# Mutating a nanobody against a TraR/DksA family regulator

The target was a TraR/DksA family transcriptional regulator from Oceanospirillaceae.

Target sequence: MDREQLERCHEALIKLKQELSEEIASLEQSARPVQLDQQAVGRVSRGDAMQQQSMALANLEQCRQRMQEVMHAEQRFSEAEYGYCEHCDSVISLPRLLARPESRFCLSCQSAVERTQ

Starting nanobody (both chains are numbered sequentially): QVQLVESGGGLVQAGGSLRLSCAASGYTDSIYAYGWFRQAPGKEREGVAAMAILGGIPLYADSVKGRFTISRDKGKNTVYLQMDSLKPEDTATYYCAARSIGLRGGQYDHWGQGTQVTVSS

Here is the predicted structure of the unmutated complex.
């Protein structure tokens, strides 16, 4: 990759980090314990509130995992190692990095890792 | 095709400060990171500070954390090392280095000629 391509990927990574930070904050509110709904019985049942909390907790877990990948990518930028597959050391395609700037693996290696786990 | 020229070295008393400058010229768009290294007589060259041109927190050797600050003026292609609270053990030749895009493993492929820093007790 050249400097301009790296800059585009870095901008995409920063934007993703900001979006995840905002989503995590929102999901932390939605994942709060259910006891508040005991006084608001008319519109949301206890069962519905617990299901909504469970979905929020699952989504929060996924956002936090993705944030860890973003932080890892930031470290890769600082080390001047960004954009290389961590399995086979090949260059990760620019379209893949622009779509998922936190990517650690090329498409082939990502597919292989997912099949073995 | 990249040239690096250090300046700002000299003699200073312990506890004093110096600011080193490194002017980069040539094809500087190929550079991903800058670093400062030092070598005292009879010792191996060691990394002191480094920074990538894109994001990230600057990296420092443990021996200089809190005393040295690396910074960059992207408008002038100039990298600085602010050295405060200097100690006699900081006496060394200081080198500016640059790392091209695509070079891996923490290696630096462009080097300045060095500037002498001498800290007297």
């Amino acid at each position: 990759m050249d400097r301009e391509q790296l800059e585009r990927c870095h901008e995409a990574l920063i934007k993703l980090k900001q979006e995840l930070s905002e989503e995590i904050a929102s999901l932390e509110q939605s994942a709060r314990p259910v006891q508040l709904d005991q006084q608001a019985v008319g519109r949301v049942s206890r069962g519905d509130a617990m299901q909504q909390q469970s979905m929020a907790l699952a989504n929060l877990e996924q956002c936090r995992q993705r944030m860890q990948e973003v932080m890892h990518a930031e470290q890769r930028f600082s080390e001047a190692e960004y954009g290389y597959c961590e399995h086979c050391d090949s260059v990760i395609s620019l379209p893949r990095l622009l779509a998922r700037p936190e990517s650690r693996f090329c498409l082939s290696c990502q597919s292989a890792v997912e099949r073995t786990q | 095709q990249v040239q690096l020229v250090e300046s700002g070295g000299g003699l200073v008393q312990a506890g004093g400060s110096l600011r080193l400058s490194c002017a980069a010229s040539g094809y500087t768009d190929s550079i991903y990171a800058y670093g400062w290294f030092r070598q005292a007589p009879g010792k191996e060259r060691e990394g002191v500070a480094a920074m990538a041109i894109l994001g990230g927190i600057p990296l420092y050797a443990d021996s200089v954390k809190g005393r040295f600050t690396i910074s960059r003026d992207k408008g002038k292609n100039t990298v600085y090392l602010q050295m405060d609270s200097l100690k006699p053990e900081d006496t060394a030749t200081y080198y500016c280095a640059a790392r091209s895009i695509g070079l891996r493993g923490g290696q630096y492929d462009h080097w300045g000629q060095g500037t002498q820093v001498t800290v007297s007790s």

All structures and binding outcomes here were predicted by a computer model rather than measured.

## R99N

By the model's reckoning, the R99N variant was a far weaker binder than the starting sequence, its parent. In the binder's CDR3, Arg99 had hydrogen bonded to the backbone of target Glu79, rested against Ala80 and formed a salt bridge with Glu81. Asparagine is shorter and uncharged, so it probably could not maintain those links. No reliable binding pose emerged, and Arg99 stayed.

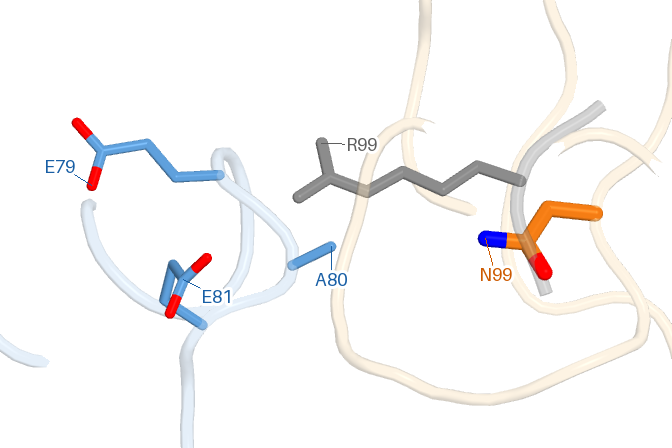
R99N beside target Glu79, Ala80 and Glu81, with the old side chain in gray, the new one in orange and target residues in blue. Here and below, any dashes link polar atoms that lie close in one sampled model; a bond that most other predictions lack is treated as absent in the text.

## G105S

According to the structural model, G105S decreased binding. Serine preserved this CDR3 position's backbone hydrogen bond to target Glu81 and added packing against it. Elsewhere, a few contacts formed with target Ser78 and Ala80, while binder Leu54 lost touch with target His10. These exchanges did not clearly explain the decline. Glycine was retained.

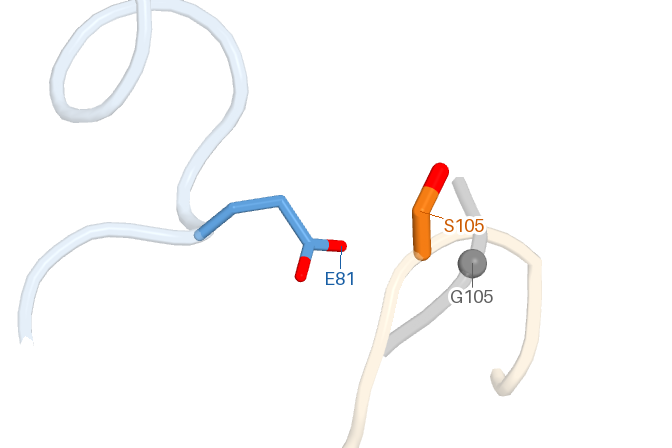
G105S next to target Glu81.

## I31D

With I31D, the binder was predicted to grip the target far worse, and the model could not place it with confidence. Ile31, in CDR1, had used its backbone to hydrogen bond with target Arg3. An aspartate near an arginine sounds attractive, but the hydrophobic isoleucine may have been supporting the loop's shape. The mutation was dropped.

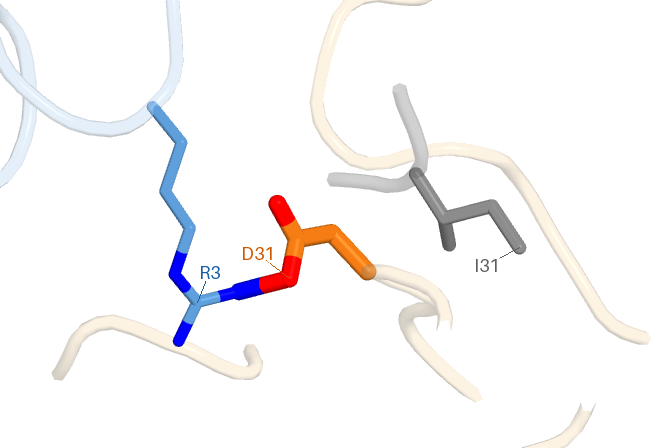
I31D near target Arg3.

## D29S and Y32K

Carrying D29S and Y32K, the binder was expected to bind far less readily, with no dependable pose. In CDR1, Asp29 had held target Arg3 through a salt bridge and a backbone hydrogen bond, while Tyr32 lay against target Leu6 and Ala80. Removing an acid and replacing a ring with a positive charge plausibly made the loop a poor partner for Arg3. Neither mutation could be blamed alone, and neither was kept.

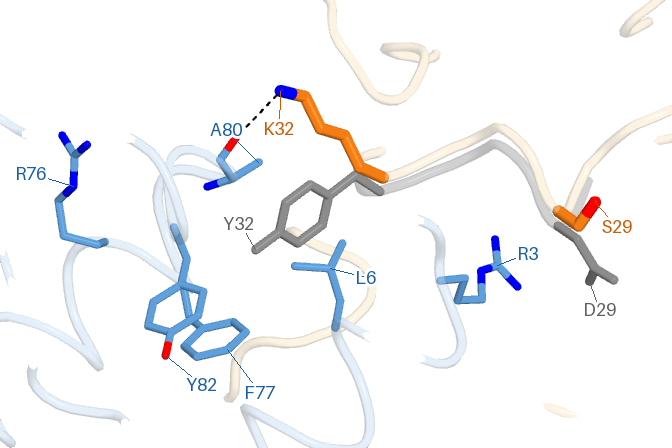
D29S and Y32K with target Arg3, Leu6, Arg76, Phe77, Ala80 and Tyr82.

## G56F

The model rated the G56F variant a stronger binder than the parent sequence. Gly56, in CDR2, had only grazed target Ser78. Phenylalanine nestled against His10, Leu13, Ile14, Glu74 and Phe77 on the target's helices, and its backbone hydrogen bonded to Ser78. The ring probably buried a largely hydrophobic patch that glycine had left uncovered. Nearby binder residues Ala52, Ile57 and Leu59 also gained contacts along target Ser78 to Ala80. This variant became the parent sequence.

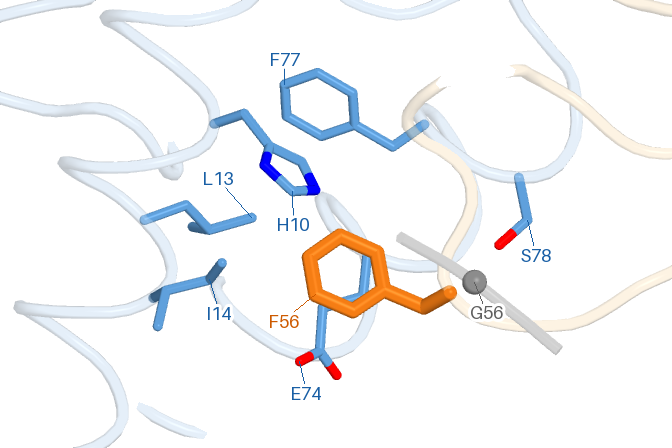
G56F among target His10, Leu13, Ile14, Glu74, Phe77 and Ser78.

## A33Q and R99A

In the structural model, A33Q and R99A together sharply decreased binding. In CDR1, Gln33 reached the backbone of target Ser78, where alanine had merely brushed Ala80. Ala99, however, gave up the arginine's hold on target Ala80 and Glu81, and binder Phe56 slipped away from target Leu13 and Phe77. Losing Arg99 was a likely cause, given R99N, though the larger Gln33 may have contributed. Both were discarded.

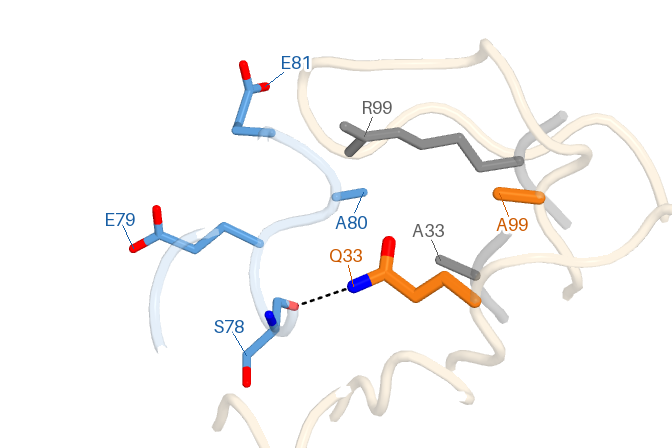
A33Q and R99A alongside target Ser78, Glu79, Ala80 and Glu81.

## I57T and I101K

With I57T and I101K, the modelled binder gripped the target better. Thr57 in CDR2 kept the backbone hydrogen bond to target Ser78. In CDR3, Lys101 abandoned isoleucine's packing against target Arg3 and Leu6 and only skimmed Met1 and Asp2.

The new contacts appeared in CDR1, where Tyr32 hydrogen bonded to the backbone of target Met1 and Arg3, and Asp29 regained its salt bridge with Arg3. That may have outweighed Tyr32 leaving target Ala80 and binder Arg99 losing its bonds to Ala80 and Glu81. The credit could not be divided, and both mutations entered the parent sequence.

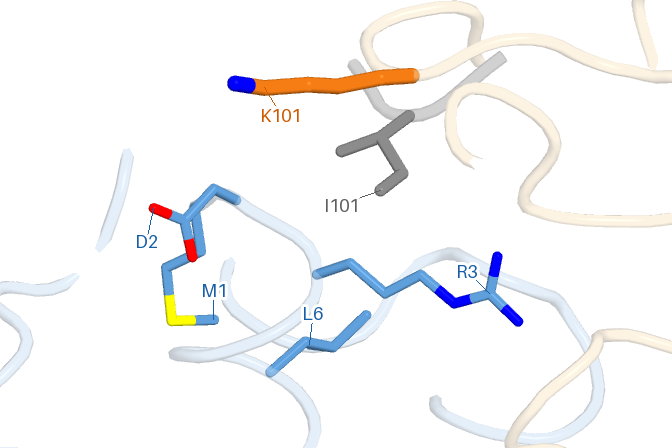
I101K near target Met1, Asp2, Arg3 and Leu6.

## A52S and L54F

Given A52S and L54F, the binder was predicted to bind much less readily and had no trustworthy pose. In CDR2, Ala52 had sat against target Ser78 and Ala80, while Leu54 packed against Leu6, Glu7, His10 and Phe77. Either a polar hydroxyl at 52 or a bulky ring at 54 might have disturbed that fit. The pair was not adopted.

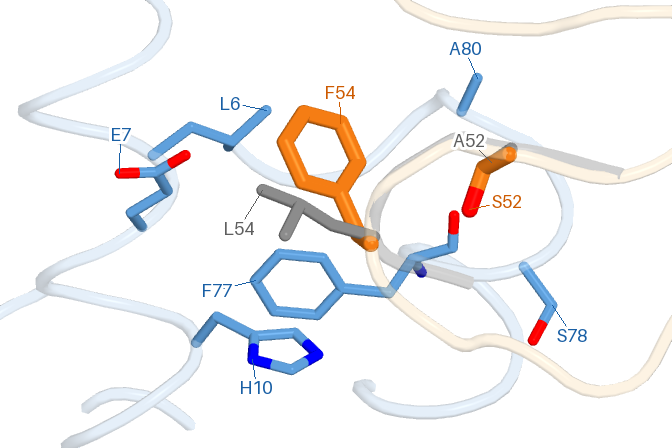
A52S and L54F, laid onto the parent's pose, with target Leu6, Glu7, His10, Phe77, Ser78 and Ala80.

## L54F

By the model's estimate, the L54F variant was about as good a binder as the parent sequence. Phenylalanine kept leucine's contacts, including a backbone hydrogen bond to target His10, and also reached Arg3. The site evidently had room for a larger hydrophobic group, which pointed to A52S, alone or in combination, as the previous variant's problem. Without a clear gain, Leu54 remained.

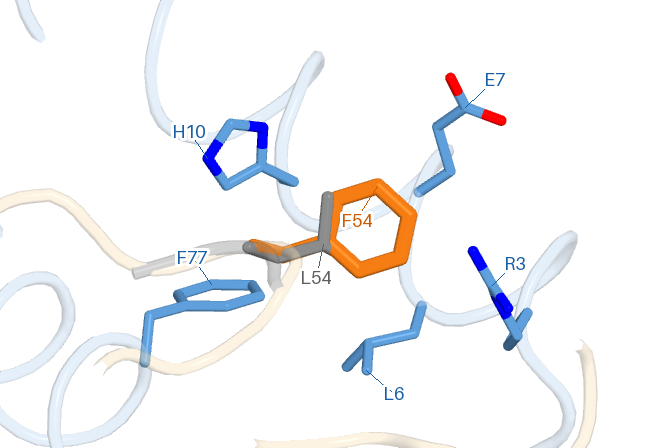
L54F against target Arg3, Leu6, Glu7, His10 and Phe77.

## L54F and F56G

According to the model, combining L54F with F56G greatly decreased binding and left the pose uncertain. Since L54F alone had been tolerated, the likely cause was removing binder Phe56 from the patch around target Leu13, Ile14 and Phe77. A ring at 54 apparently could not stand in for one at 56. The parent sequence was unchanged.

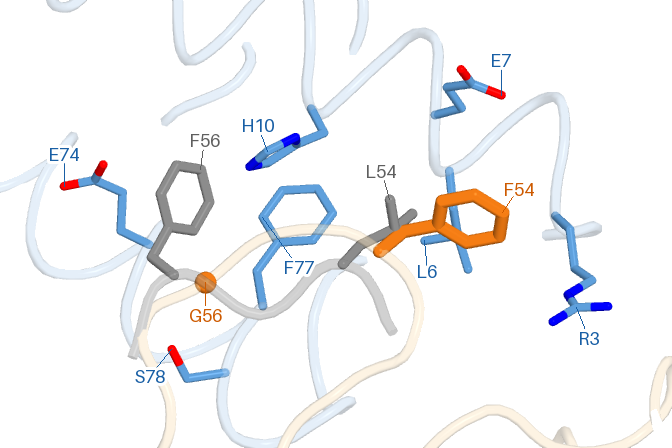
L54F and F56G with target Arg3, Leu6, Glu7, His10, Glu74, Phe77 and Ser78.

## F56G and R99N

With F56G and R99N, the binder's predicted grip was far worse, and no convincing pose was found. The pair removed both the ring lying on the target's helices and the arginine bonded to the backbone of target Glu79. Earlier variants suggested that either loss could be costly, and both mutations were set aside.

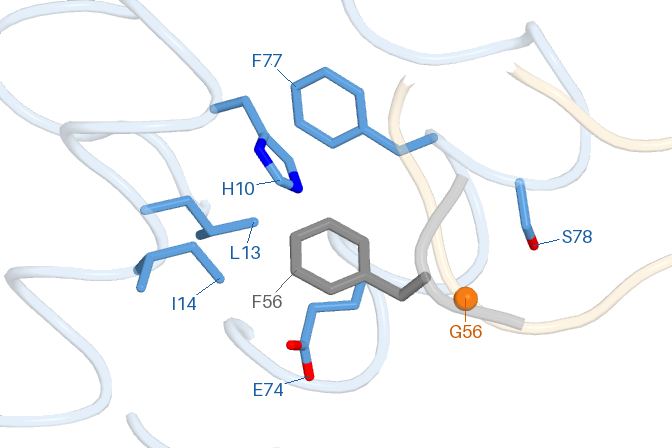
F56G beside target His10, Leu13, Ile14, Glu74, Phe77 and Ser78.

## L54M and T57H

Bearing L54M and T57H, the binder was computed to bind more readily. Flexible, hydrophobic Met54 reproduced leucine's contacts with target Leu6, Glu7, His10 and Phe77. His57 kept the backbone hydrogen bond to target Ser78, packed against that residue and added a hydrogen bond to Gln75. Binder Asp29 also gained a backbone hydrogen bond to target Arg3.

Histidine's longer, polar side chain offered a plausible explanation, but neither mutation was tested alone. Both were carried into the parent sequence.

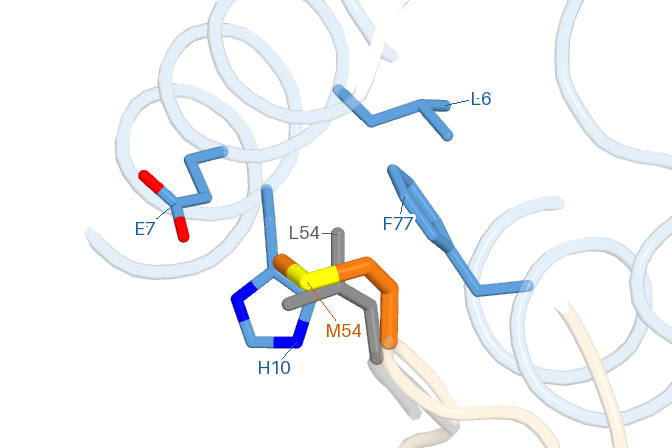
L54M against target Leu6, Glu7, His10 and Phe77.

## T28L and A52V

The model judged the variant with T28L and A52V a far weaker binder than the parent sequence and could not settle on a pose. Thr28 in CDR1 had made a backbone hydrogen bond to target Arg3. Branched valine may have crowded target Ser78 and Ala80, where Ala52 had fitted. Together with A52S, this hinted at little spare room, although T28L could also have been responsible. Neither was retained.

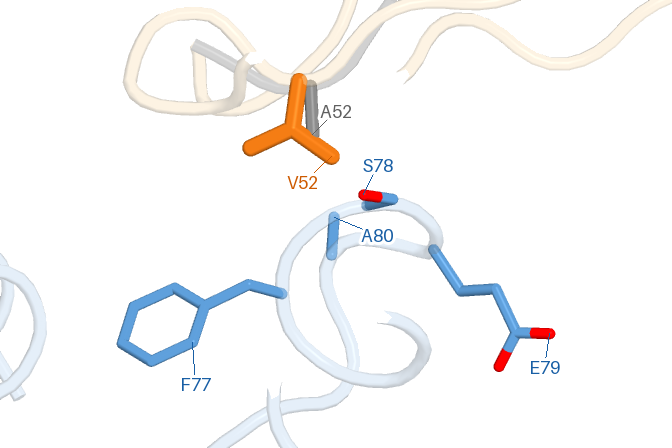
A52V, laid onto the parent's pose, near target Phe77, Ser78, Glu79 and Ala80.

## F56D and R104H

In the prediction, F56D and R104H decreased binding substantially. Asp56 hydrogen bonded to target His10 but lost the ring's hydrophobic packing and put a negative charge near Glu74. In CDR3, Arg104 had formed salt bridges with target Glu81 and Asp89 and leaned on Tyr84, despite the like charge of nearby Arg76. His104 touched Tyr84 and Asp89 but made neither bridge. Both mutations seemed poorly matched to the target's acidic residues and were rejected.

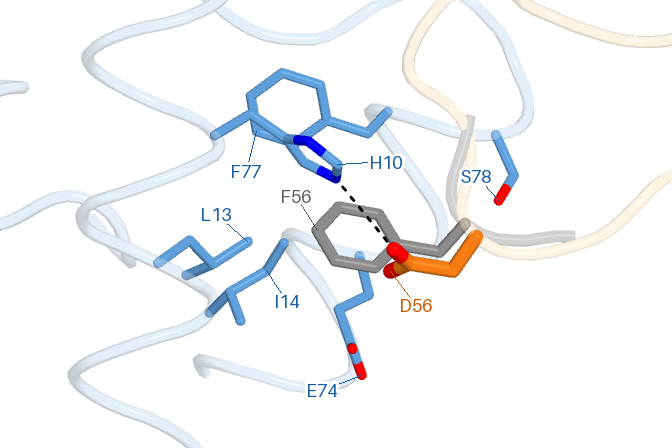
F56D among target His10, Leu13, Ile14, Glu74, Phe77 and Ser78.

## R104A and G105Q

With R104A and G105Q, the binder was expected to grip far worse. Ala104 made only glancing contact with target Glu81 and Tyr84, and the salt bridges disappeared. Gln105 had no lasting contact where glycine had hydrogen bonded to Glu81. Binder Tyr32 also let go of target Arg3. This part of CDR3 appeared to have lost its anchorage, and the parent sequence stood.

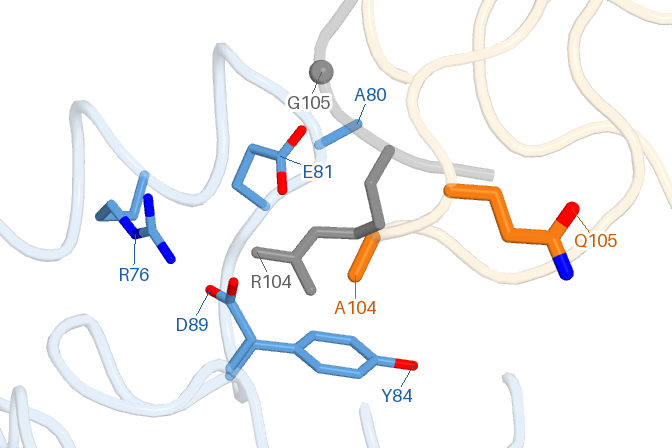
R104A and G105Q with target Arg76, Ala80, Glu81, Tyr84 and Asp89.

## G102I

Once it carried G102I, the binder was predicted to bind less readily. Gly102 in CDR3 had scarcely reached target Tyr84, whereas isoleucine packed against Leu6, Glu81 and Tyr84 and made a backbone hydrogen bond to Tyr84. Yet binder Tyr32 lost its contacts with target Arg3, and binder Arg104 traded packing against Glu81 for Asp89. The added bulk may have displaced more useful interactions, so glycine stayed.

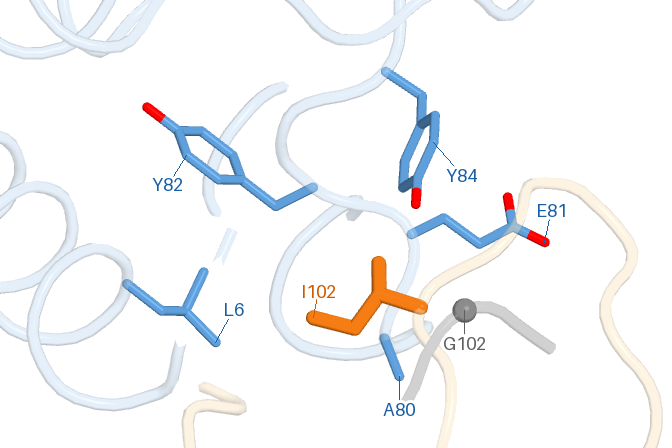
G102I among target Leu6, Ala80, Glu81, Tyr82 and Tyr84.

## D29N and R99H

By the model's reckoning, the variant with D29N and R99H was a weaker binder than the parent sequence. Asn29 kept the backbone hydrogen bond to target Arg3 but lost the salt bridge. His99 made no stable contact, whereas arginine in this parent had bound both Glu79 and Glu81. Binder Leu103 picked up target Asp2, Arg3 and Leu6, while Tyr32 lost much of its hold there. The new packing apparently did not make up for the losses, and neither mutation was kept.

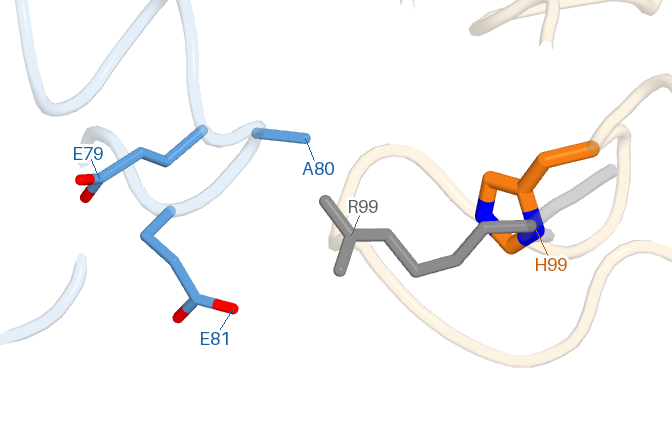
R99H beside target Glu79, Ala80 and Glu81.

## Y32F and F56W

According to the structural model, Y32F and F56W greatly decreased binding. Phe32 still packed against target Arg3 and Leu6 but, lacking a hydroxyl, lost the hydrogen bonds to the backbone of Met1 and Arg3. Trp56 retained phenylalanine's contacts and added a hydrogen bond to target Glu74. The missing hydroxyl was the visible loss, though strain from the larger tryptophan could not be excluded. Both were dropped.

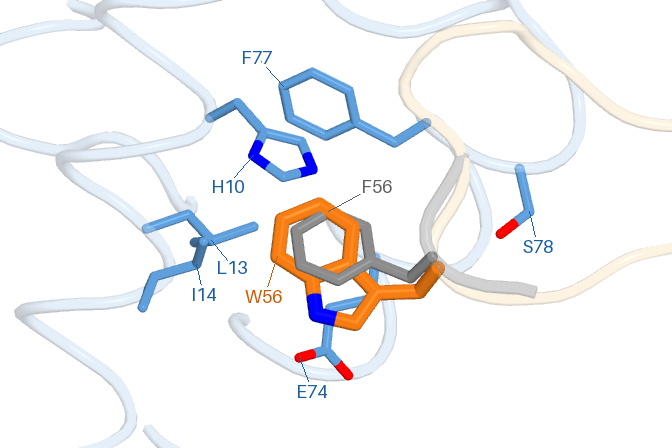
F56W among target His10, Leu13, Ile14, Glu74, Phe77 and Ser78.

## I53Y and R104G

With I53Y and R104G, the modelled grip was far worse. Tyr53 in CDR2 kept isoleucine's packing against target Arg3 and added packing and a hydrogen bond with Glu7. Gly104 lost the salt bridges to target Glu81 and Asp89, while binder Tyr32 and Met54 lost contact with target Arg3 and Leu6, respectively. Every variant lacking Arg104 had fared badly, implicating its loss, though each also carried another mutation. This pair was not kept.

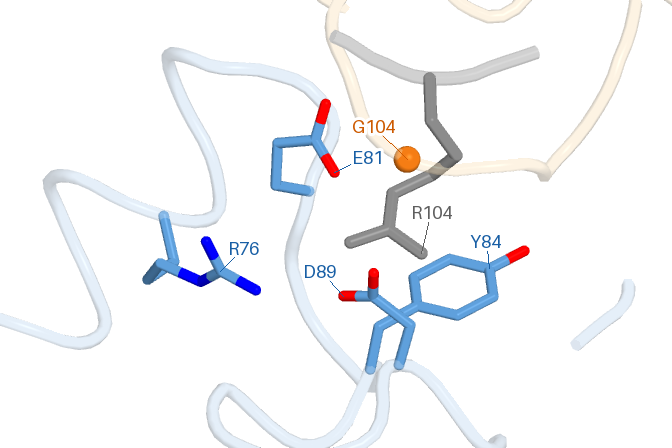
R104G near target Arg76, Glu81, Tyr84 and Asp89.

## The final design

The best design was the parent sequence established by L54M and T57H. It differed from the start by L54M, G56F, I57H and I101K, and was predicted to bind far better, with a confidently modelled interface.

Final sequence: QVQLVESGGGLVQAGGSLRLSCAASGYTDSIYAYGWFRQAPGKEREGVAAMAIMGFHPLYADSVKGRFTISRDKGKNTVYLQMDSLKPEDTATYYCAARSKGLRGGQYDHWGQGTQVTVSS

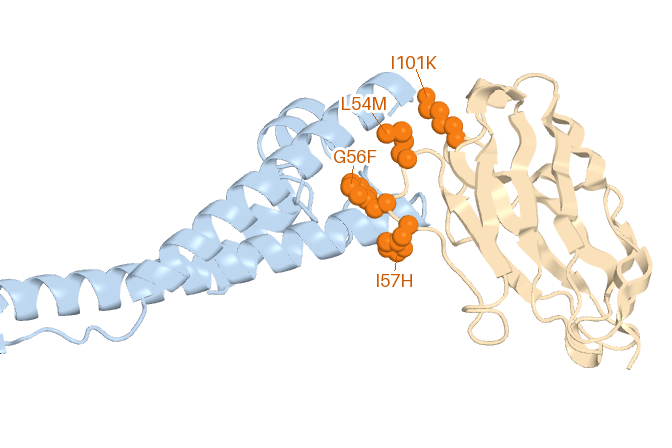
The final complex, with the target in pale blue, the binder in pale orange and side chains that differ from the start as orange spheres.

## What this target wants from a binder

The predictions favored a hydrophobic CDR2 against the target's helices. The clearest gain came from phenylalanine at binder position 56, covering target His10, Leu13, Ile14 and Phe77. Position 54 accepted leucine, methionine or phenylalanine, while 52 seemed best left as alanine. Histidine at 57, reaching target Gln75 and Ser78, and lysine at 101 each belonged to a favorable pair of mutations.

Around that core, the model preferred complementary charges and hydrogen bonds. Binder Arg99 and Arg104 served the acidic loop region containing target Glu81 and Asp89. In CDR1, Asp29 paired with target Arg3, and the Tyr32 hydroxyl held the target's N-terminal backbone.

The predictions argued against shortening either arginine, putting an acid at binder position 31 or 56, or replacing the glycines at 102 and 105 with bulkier residues. Extra contacts alone did not ensure better predicted binding, particularly when established ones were lost along the way.